Q: The target is the transcription modulator YdgT from the Tenebrionibacter/Tenebrionicola group, possibly just one domain of it: MTVLDYLLKFRKVNTLESLEKLFDRLNYSLTNTNDIINMYRAADHRRAELVSGGRLFDPGQVPKSIWRYVQ

The starting design is a 93-residue minibinder: NISFELKKNFRVLAKMLIELAKEVMPPEEAKSLEKSLKAYEDGLGKDSPEDFRAAYEFLKAAIEMIKDKISPEELRILERALKKFKKYIERLQ

Backbone model:
């Protein structure tokens, strides 16, 4: 499962709280290392979207200034 | 099973570190880091809390080694994975 596949899953939730719950569930349930890494990358991208008021960004297109708000 | 989760989360963090090291370090240094991470992974088979704690300290040191050579975005992902690993360490008995 790719980074984009996980991003589409994460885009179904709309708060940081719900995102972190889904992230923890996936981290516990997944066993394939590459899938987990892709999931981490997608979750981080979705965190950036949510701190931007839910604005969607293509992969690699999150403005540098946004990342200062991601924890 | 905490030991299972620790081994799984170690593999995730180790693979992220190895991939980044190959991009930002001389090949011989990246290979040396890879060998060390695999040695720590192999040492986790006994489910020893002390071996898990030593692996945690090595992961911290490996991140420190490369943090100035990678992007803040990449570093954030590594630190998040390390934090997840640490939370499982805190649950050891």
């Amino acid at each position: 499962m790719t980074v984009l596949d996980y991003l589409l899953k994460f885009r179904k939730v709309n708060t940081l709280e719900s995102l972190e719950k889904l992230f923890d569930r996936l981290n516990y349930s997944l066993t394939n290392t590459n899938d987990i890494i892709n999931m981490y990358r997608a979750a981080d991208h979705r965190r950036a979207e949510l701190v931007s008021g839910g604005r969607l960004f293509d992969p690699g297109q999150v403005p540098k200034s946004i990342w200062r708000y991601v924890q | 099973n905490i030991s299972f989760e620790l081994k799984k989360n170690f593999r995730v963090l180790a693979k992220m570190l190895i991939e980044l090291a190959k991009e930002v370090m001389p090949p011989e240094e990246a290979k040396s880091l890879e060998k060390s991470l695999k040695a720590y992974e192999d040492g986790l088979g006994k489910d020893s809390p002390e071996d898990f704690r030593a692996a945690y300290e090595f992961l911290k040191a490996a991140i420190e080694m490369i943090k100035d050579k990678i992007s803040p975005e990449e570093l954030r992902i590594l630190e998040r994975a390390l934090k997840k690993f640490k939370k499982y360490i805190e649950r050891l008995q």

Where do they meet?

A: Binder helix 1 lies along the target's Asn27 to Ile37. Binder helix 4 faces the target's Asp24, Tyr40, Arg41, Asp44, Arg47 and Trp67. All structures and binding effects here are model predictions, not experimental findings. Each step alters the binder and is compared with the incumbent, the best design so far.

Q: Is p.Glu5Lys with p.Ile77Asn predicted to strengthen or weaken binding?

A: Predicted to weaken it sharply. Binder Lys5 still rests on target Tyr28, but Asn77 keeps only Tyr40 of the isoleucine's partners, losing Arg41 and Asp44. Binder Glu73 also leaves target Trp67. A small polar residue may cover this patch poorly, though the charge reversal could contribute.

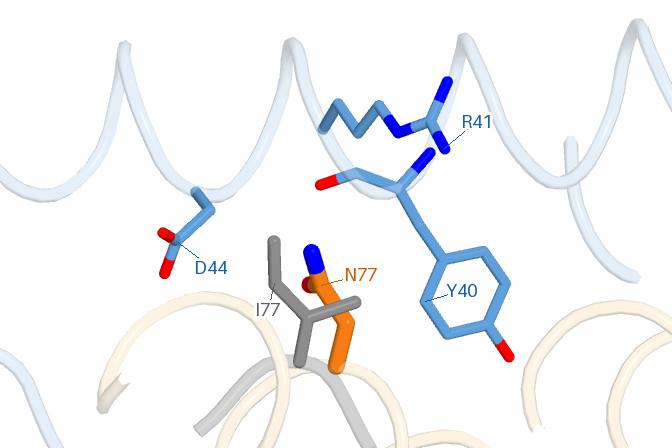
The p.Ile77Asn site, old side chain gray and new orange, with target Tyr40, Arg41 and Asp44 in blue. Each close-up shows one of several predicted models, with close polar atoms joined by dashes; the text goes by what most predictions agree on, which may be fewer bonds.

Q: Before I order p.Lys15Ala with p.Arg76Thr, do they hurt binding?

A: No, the prediction is essentially neutral, and the incumbent stays. Binder Ala15 only grazes target Thr33 and Ile37, where lysine lay against them. Thr76 gives up the salt bridge to target Asp44 but still contacts Trp67 and Val70, suggesting that this bridge is dispensable.

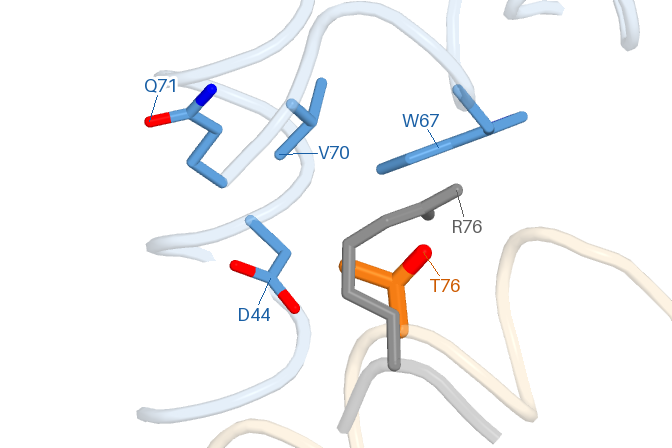
The p.Arg76Thr site with target Asp44, Trp67, Val70 and Gln71.

Q: Does p.Glu5Gln with p.Arg76Ile gain or lose affinity?

A: It gains predicted affinity and becomes the incumbent. Binder Gln5, whose amide can donate a hydrogen bond, adds one to the backbone of target Tyr28. Ile76 drops arginine's polar contacts and sets a hydrophobic side chain against target Trp67 and Val70. Binder Arg80 also settles onto target Phe23 and Tyr40. Either substitution could be responsible.

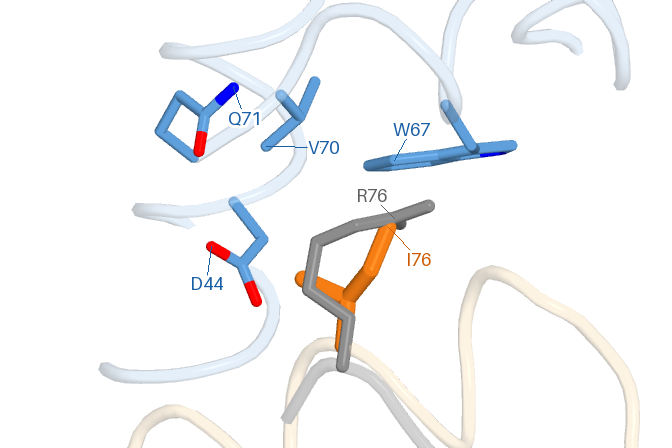
The p.Arg76Ile site with target Asp44, Trp67, Val70 and Gln71.

Q: Does p.Lys8Arg with p.Lys15Glu do anything to binding?

A: Yes, it greatly weakens predicted binding. Binder Arg8 retains lysine's hydrogen bonds to the backbone of target Asn27, Tyr28 and Leu30. Glu15 loses target Ile37, and binder Asn9 loses its bond to Asn27. Similar losses are tolerated in the p.Lys15Ala variant, so contacts alone do not explain this.

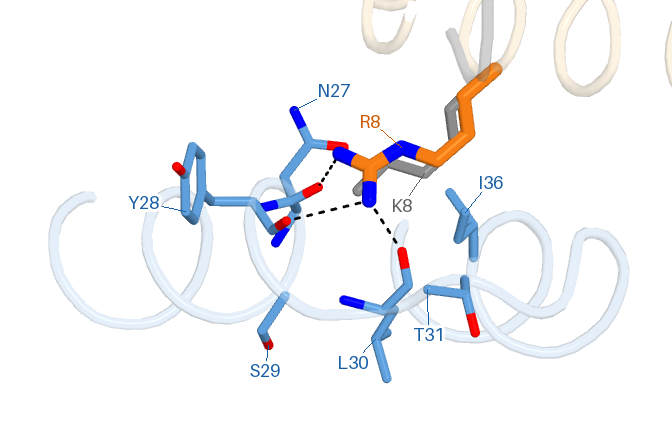
The p.Lys8Arg site with target Asn27, Tyr28, Leu30 and Ile36.

Q: Is p.Asn1Glu with p.Arg80Phe expected to strengthen or weaken binding?

A: Expected to weaken it. Binder position 1 hardly reaches target Tyr28 either way. Phe80 lies against target Arg47 and Gln71, but forfeits arginine's Asp44 salt bridge, its hydrogen bond to the Gln71 backbone and its packing on Phe23 and Tyr40. Those losses are the likelier cause.

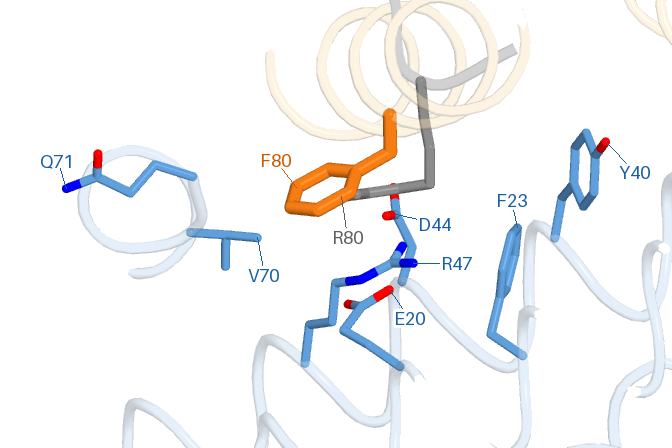
The p.Arg80Phe site with target Phe23, Tyr40, Asp44, Arg47 and Gln71.

Q: Would p.Asn9Met with p.Val12Leu hurt binding?

A: Yes, predicted binding suffers badly. Binder Met9 trades a hydrogen bond with target Asn27 for contact with Tyr40. Leu12 adds target Ile37 and Tyr40 to valine's partners, while binder Gln5 loses its bond to Tyr28 and Lys8 leaves Ile36. The extra bulk may displace helix 1.

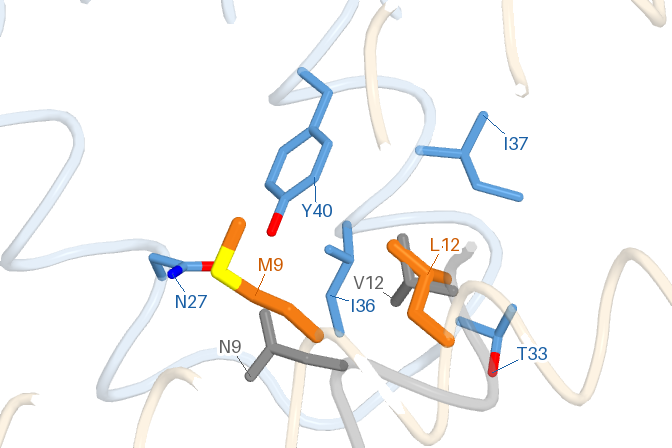
The p.Val12Leu and p.Asn9Met sites with target Asn27, Thr33, Ile36, Ile37 and Tyr40.

Q: Does p.Gln5Glu with p.Ile77Val gain or lose affinity?

A: Neither; computed affinity is conserved, and the incumbent stays. Binder Glu5 loses the hydrogen bond to target Tyr28, while the smaller Val77 still covers Tyr40 and Arg41. Since reverting position 5 costs little here, Ile76 may account for more of the earlier gain.

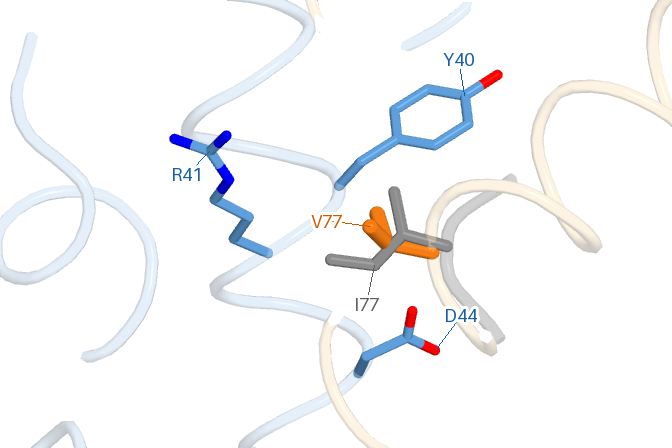
The p.Ile77Val site with target Tyr40, Arg41 and Asp44.

Q: Does p.Glu73Asn with p.Arg80Lys affect binding at all?

A: Yes, modelled binding falls steeply, and the binder adopts a different pose. Its Asn73 leaves target Trp67, and Lys80 merely brushes Asp44. Lysine keeps the charge but lacks arginine's flat, multiply hydrogen-bonding guanidinium group. That may matter, although the shifted pose obscures each substitution's share.

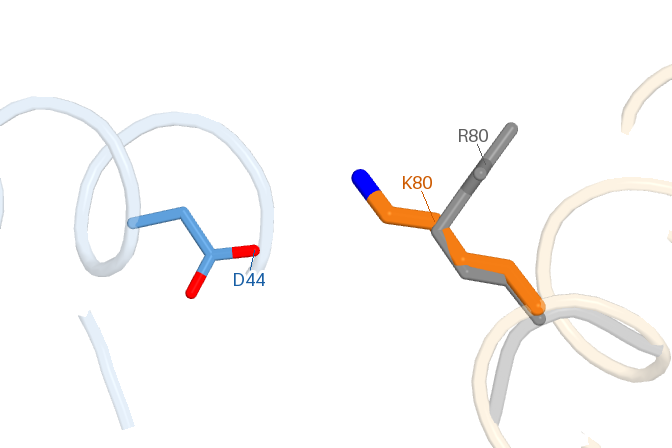
The p.Arg80Lys site with target Asp44, the old binder laid onto the new pose.

Q: Is p.Asn9Met with p.Asp42Ala predicted to strengthen or weaken binding?

A: Predicted to weaken it greatly. Binder position 42 has no lasting target contact. Met9 again lacks the bond to target Asn27, and binder Arg80 comes off Phe23 and Tyr40. That bond also disappears in neutral steps, so poor accommodation of methionine may matter more.

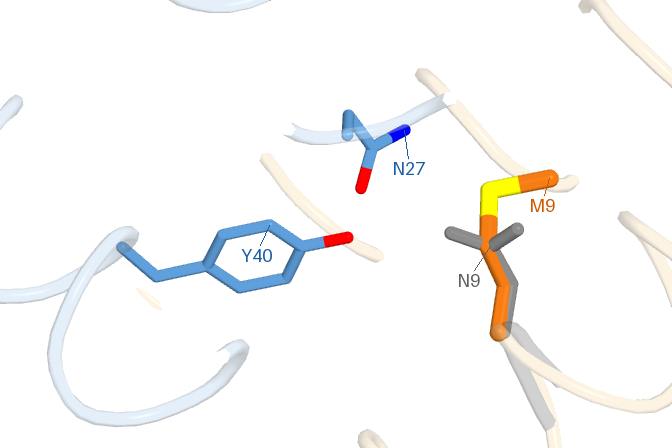
The p.Asn9Met site with target Asn27 and Tyr40.

Q: Before p.Glu73Arg with p.Arg80Glu goes on the order sheet, does it hurt binding?

A: Yes, severely, according to the prediction. Binder Arg73 still rests on target Trp67. Glu80 loses the Asp44 salt bridge and the aromatic packing, and brings negative charge near target Glu20. Repulsion is a plausible contributor, though both charges change together.

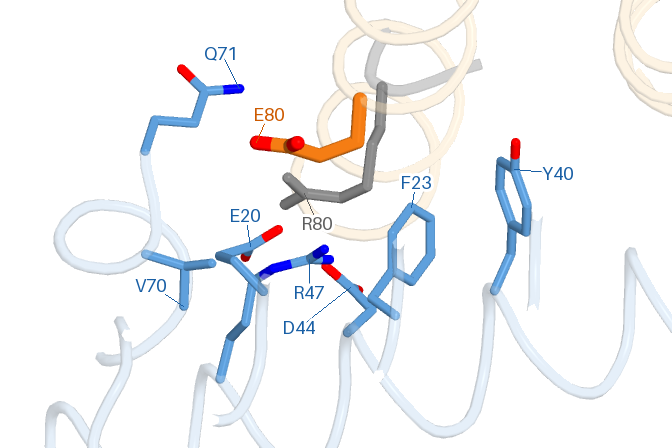
The p.Arg80Glu site with target Glu20, Phe23, Tyr40, Asp44 and Arg47.

Q: Does p.Arg53Lys with p.Phe58Tyr gain or lose affinity?

A: Neither; predicted affinity holds, as does the incumbent. Both are conservative substitutions in binder helix 3, with no steady target contact before or after.

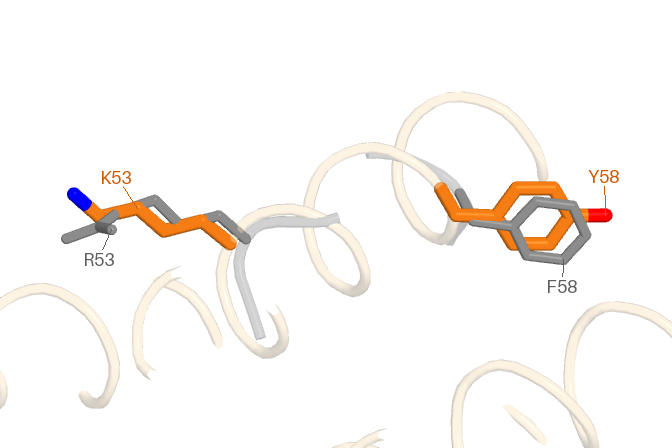
The p.Arg53Lys and p.Phe58Tyr sites, with no target residue close enough to draw.

Q: Does p.Met16Lys with p.Lys84Arg do anything to binding?

A: Yes, predicted binding is far weaker, and no reliable pose emerges. In the incumbent, binder Met16 contacts target Ile37, and Lys84 lies on Phe23 and pairs with Asp24. Placing a charge against Ile37 could be costly, but the new contacts cannot be judged.

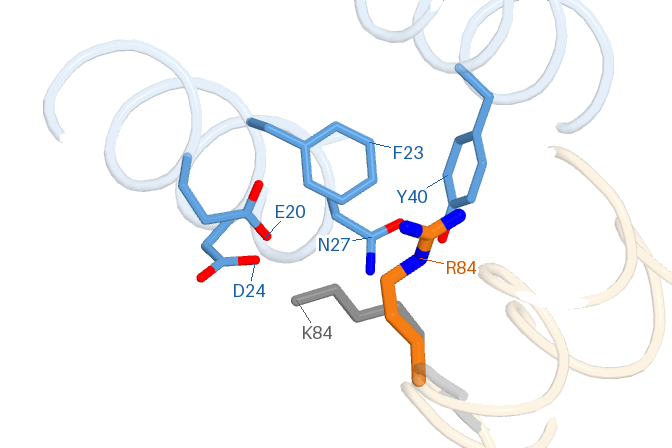
The p.Lys84Arg site laid onto the incumbent's pose, with target Phe23, Asp24 and Asn27.

Q: Is p.Asn9Tyr with p.Val12Ala expected to strengthen or weaken binding?

A: Expected to weaken it sharply. Binder Tyr9 still hydrogen-bonds to target Asn27, so that bond is not sufficient. Ala12 keeps target Ile36 but loses Thr33, and binder Arg80 again leaves Phe23 and Tyr40. Bulk at position 9, a cavity at 12, or both may disturb the fit.

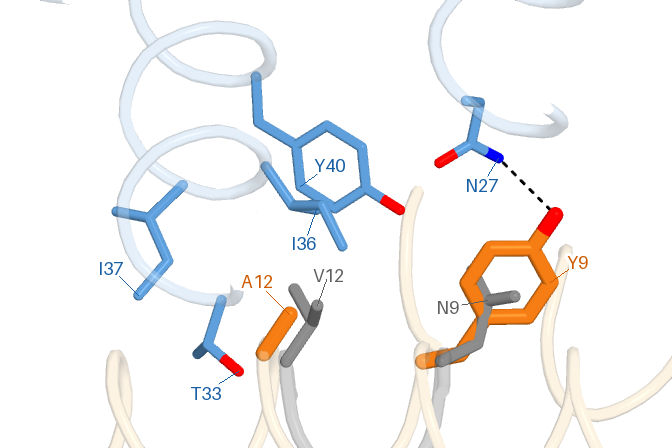
The p.Val12Ala and p.Asn9Tyr sites with target Asn27, Thr33, Ile36 and Tyr40.

Q: Would ordering p.Lys15Gln with p.Ile77Leu cost me binding?

A: No, the pair is predicted to help and becomes the incumbent. Binder Gln15 keeps target Thr33 and Ile37, and Leu77 keeps Tyr40 and Arg41. Binder Met16 now reaches Tyr40 and Arg80 packs on Asp44, while Val12 leaves Thr33. Both new residues favor helices and may improve the fit, but their effects cannot be separated.

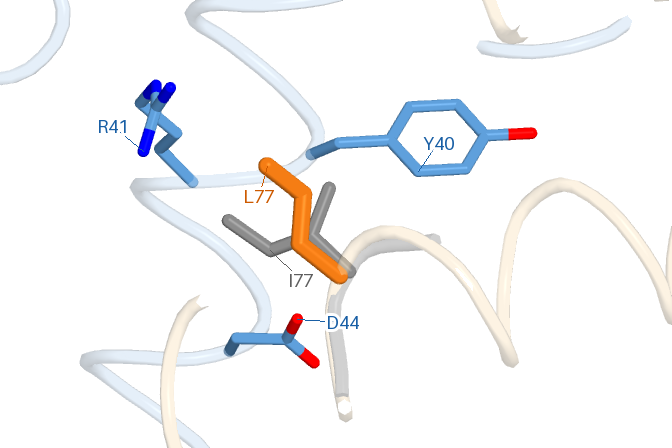
The p.Ile77Leu site with target Tyr40, Arg41 and Asp44.

Q: Does p.Lys46Ser with p.Leu92Tyr gain or lose affinity?

A: Neither; modelled affinity is about the same, so the incumbent remains. Both sit in binder loops without steady target contact. Binder Arg80 loses its packing on target Asp44 but keeps the salt bridge.

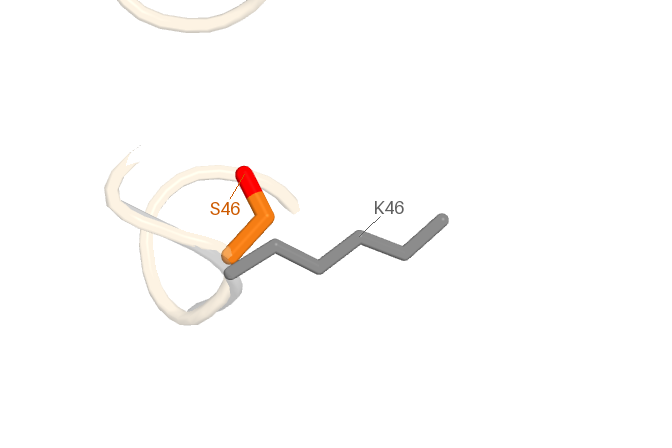
The p.Lys46Ser site, with no target residue close enough to draw.

Q: Does p.Asn9Met with p.Lys22Arg change binding?

A: Yes, it weakens predicted binding. Binder position 22 stays clear of the target, and Met9 only skims target Asn27 and Tyr40. Binder Met16 and Arg80 both lose Tyr40, and Arg80 loses Phe23. Methionine now accompanies a loss with three different partners, which implicates it.

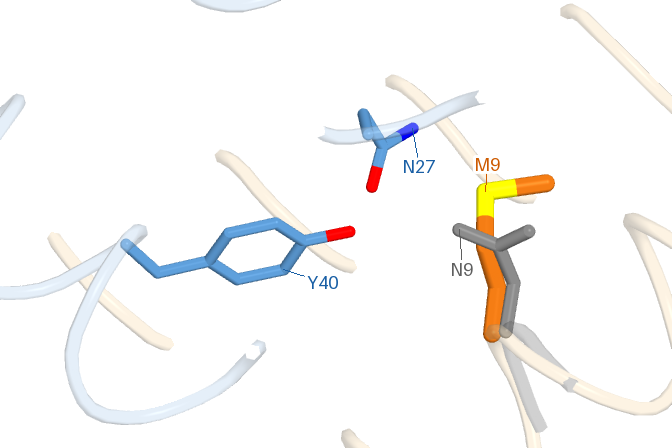
The p.Asn9Met site beside target Asn27 and Tyr40.

Q: Is p.Arg11Lys with p.Tyr88Leu predicted to strengthen or weaken binding?

A: Neither; predicted binding stays about level, and the incumbent stands. Binder position 11 grazes target Thr33 either way, and Leu88 gives up only a marginal contact with target Tyr28.

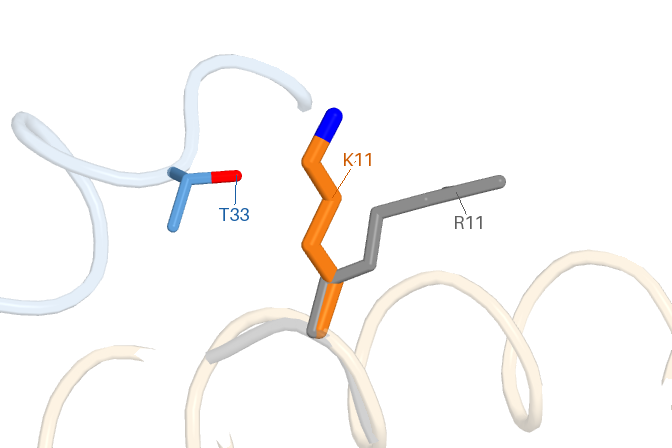
The p.Arg11Lys site with target Thr33.

Q: Before I order p.Pro72Tyr with p.Arg80Tyr, does binding suffer?

A: Yes, it is predicted to suffer. Binder Tyr72 packs against target Trp67 and Arg68, where proline made scant contact. Tyr80 hydrogen-bonds to target Glu20 and Arg47 and keeps Phe23, but loses Tyr40 and the Asp44 salt bridge. The new contacts apparently fail to compensate.

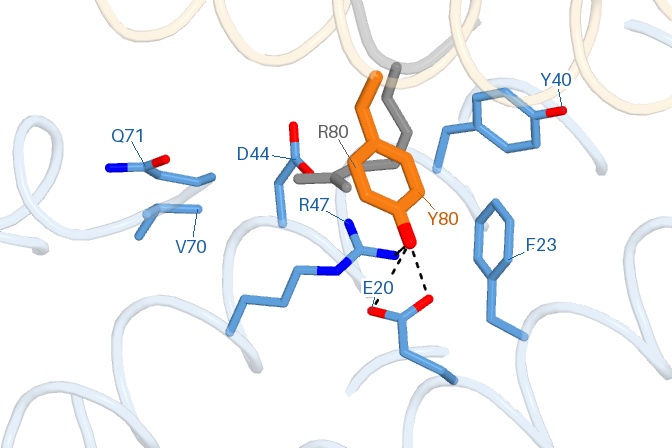
The p.Arg80Tyr site with target Glu20, Phe23, Tyr40, Asp44 and Arg47.

Q: Does p.Glu28Gly with p.Leu33Ile gain or lose affinity?

A: Neither; computed affinity is conserved, and the incumbent stays. Both lie in binder helix 2, off the interface. Binder Gln15 gains a hydrogen bond to target Asn34 without evident benefit.

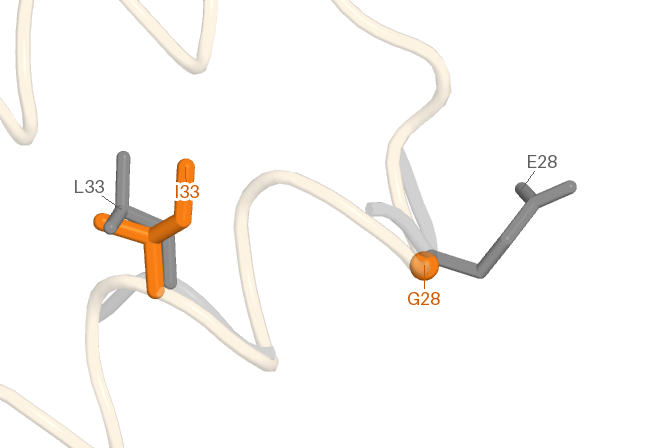
The p.Glu28Gly and p.Leu33Ile sites, with no target residue close enough to draw.

Q: Which design is best overall?

A: The one carrying p.Glu5Gln, p.Lys15Gln, p.Arg76Ile and p.Ile77Leu, predicted to bind far better than the start, with a confidently modelled interface: NISFQLKKNFRVLAQMLIELAKEVMPPEEAKSLEKSLKAYEDGLGKDSPEDFRAAYEFLKAAIEMIKDKISPEELILLERALKKFKKYIERLQ

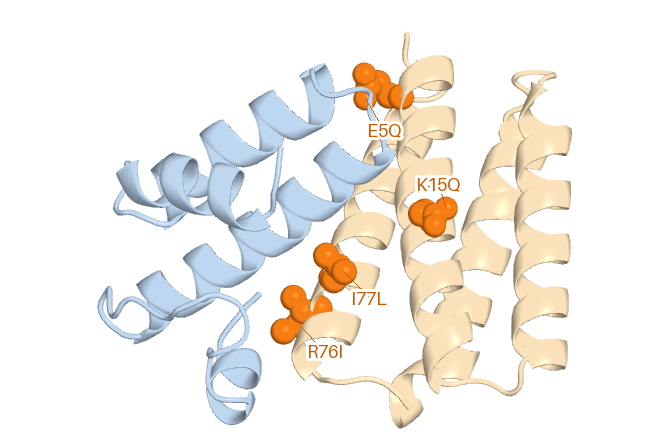
The final complex, target pale blue and binder pale orange, with side chains that differ from the start as orange spheres.

Q: What does this target want from a binder?

A: The predictions favor two helices with polar anchors and modest hydrophobic side chains, though paired substitutions leave individual contributions uncertain.

On binder helix 4, they favor Arg80, which pairs with target Asp44 and lies against Phe23 and Tyr40; every replacement tried accompanies a loss. Aliphatic residues suit position 76, against target Trp67 and Val70, and position 77, against Tyr40 and Arg41. The best design also keeps Glu73 on target Trp67 and Lys84 paired with Asp24.

On binder helix 1, they favor Lys8 bonding to the target's backbone, a compact Asn9 beside Asn27, Val12 on Ile36 and Met16 on Ile37 and Tyr40. Glutamine suits positions 5 and 15.

They disfavor variants with bulk at position 9, a resized side chain at 12, negative charge at 15 or 80, lysine at 16 or asparagine at 77. Even swaps between lysine and arginine at 8, 80 and 84 warrant caution, and substitutions away from the interface offer no predicted gain.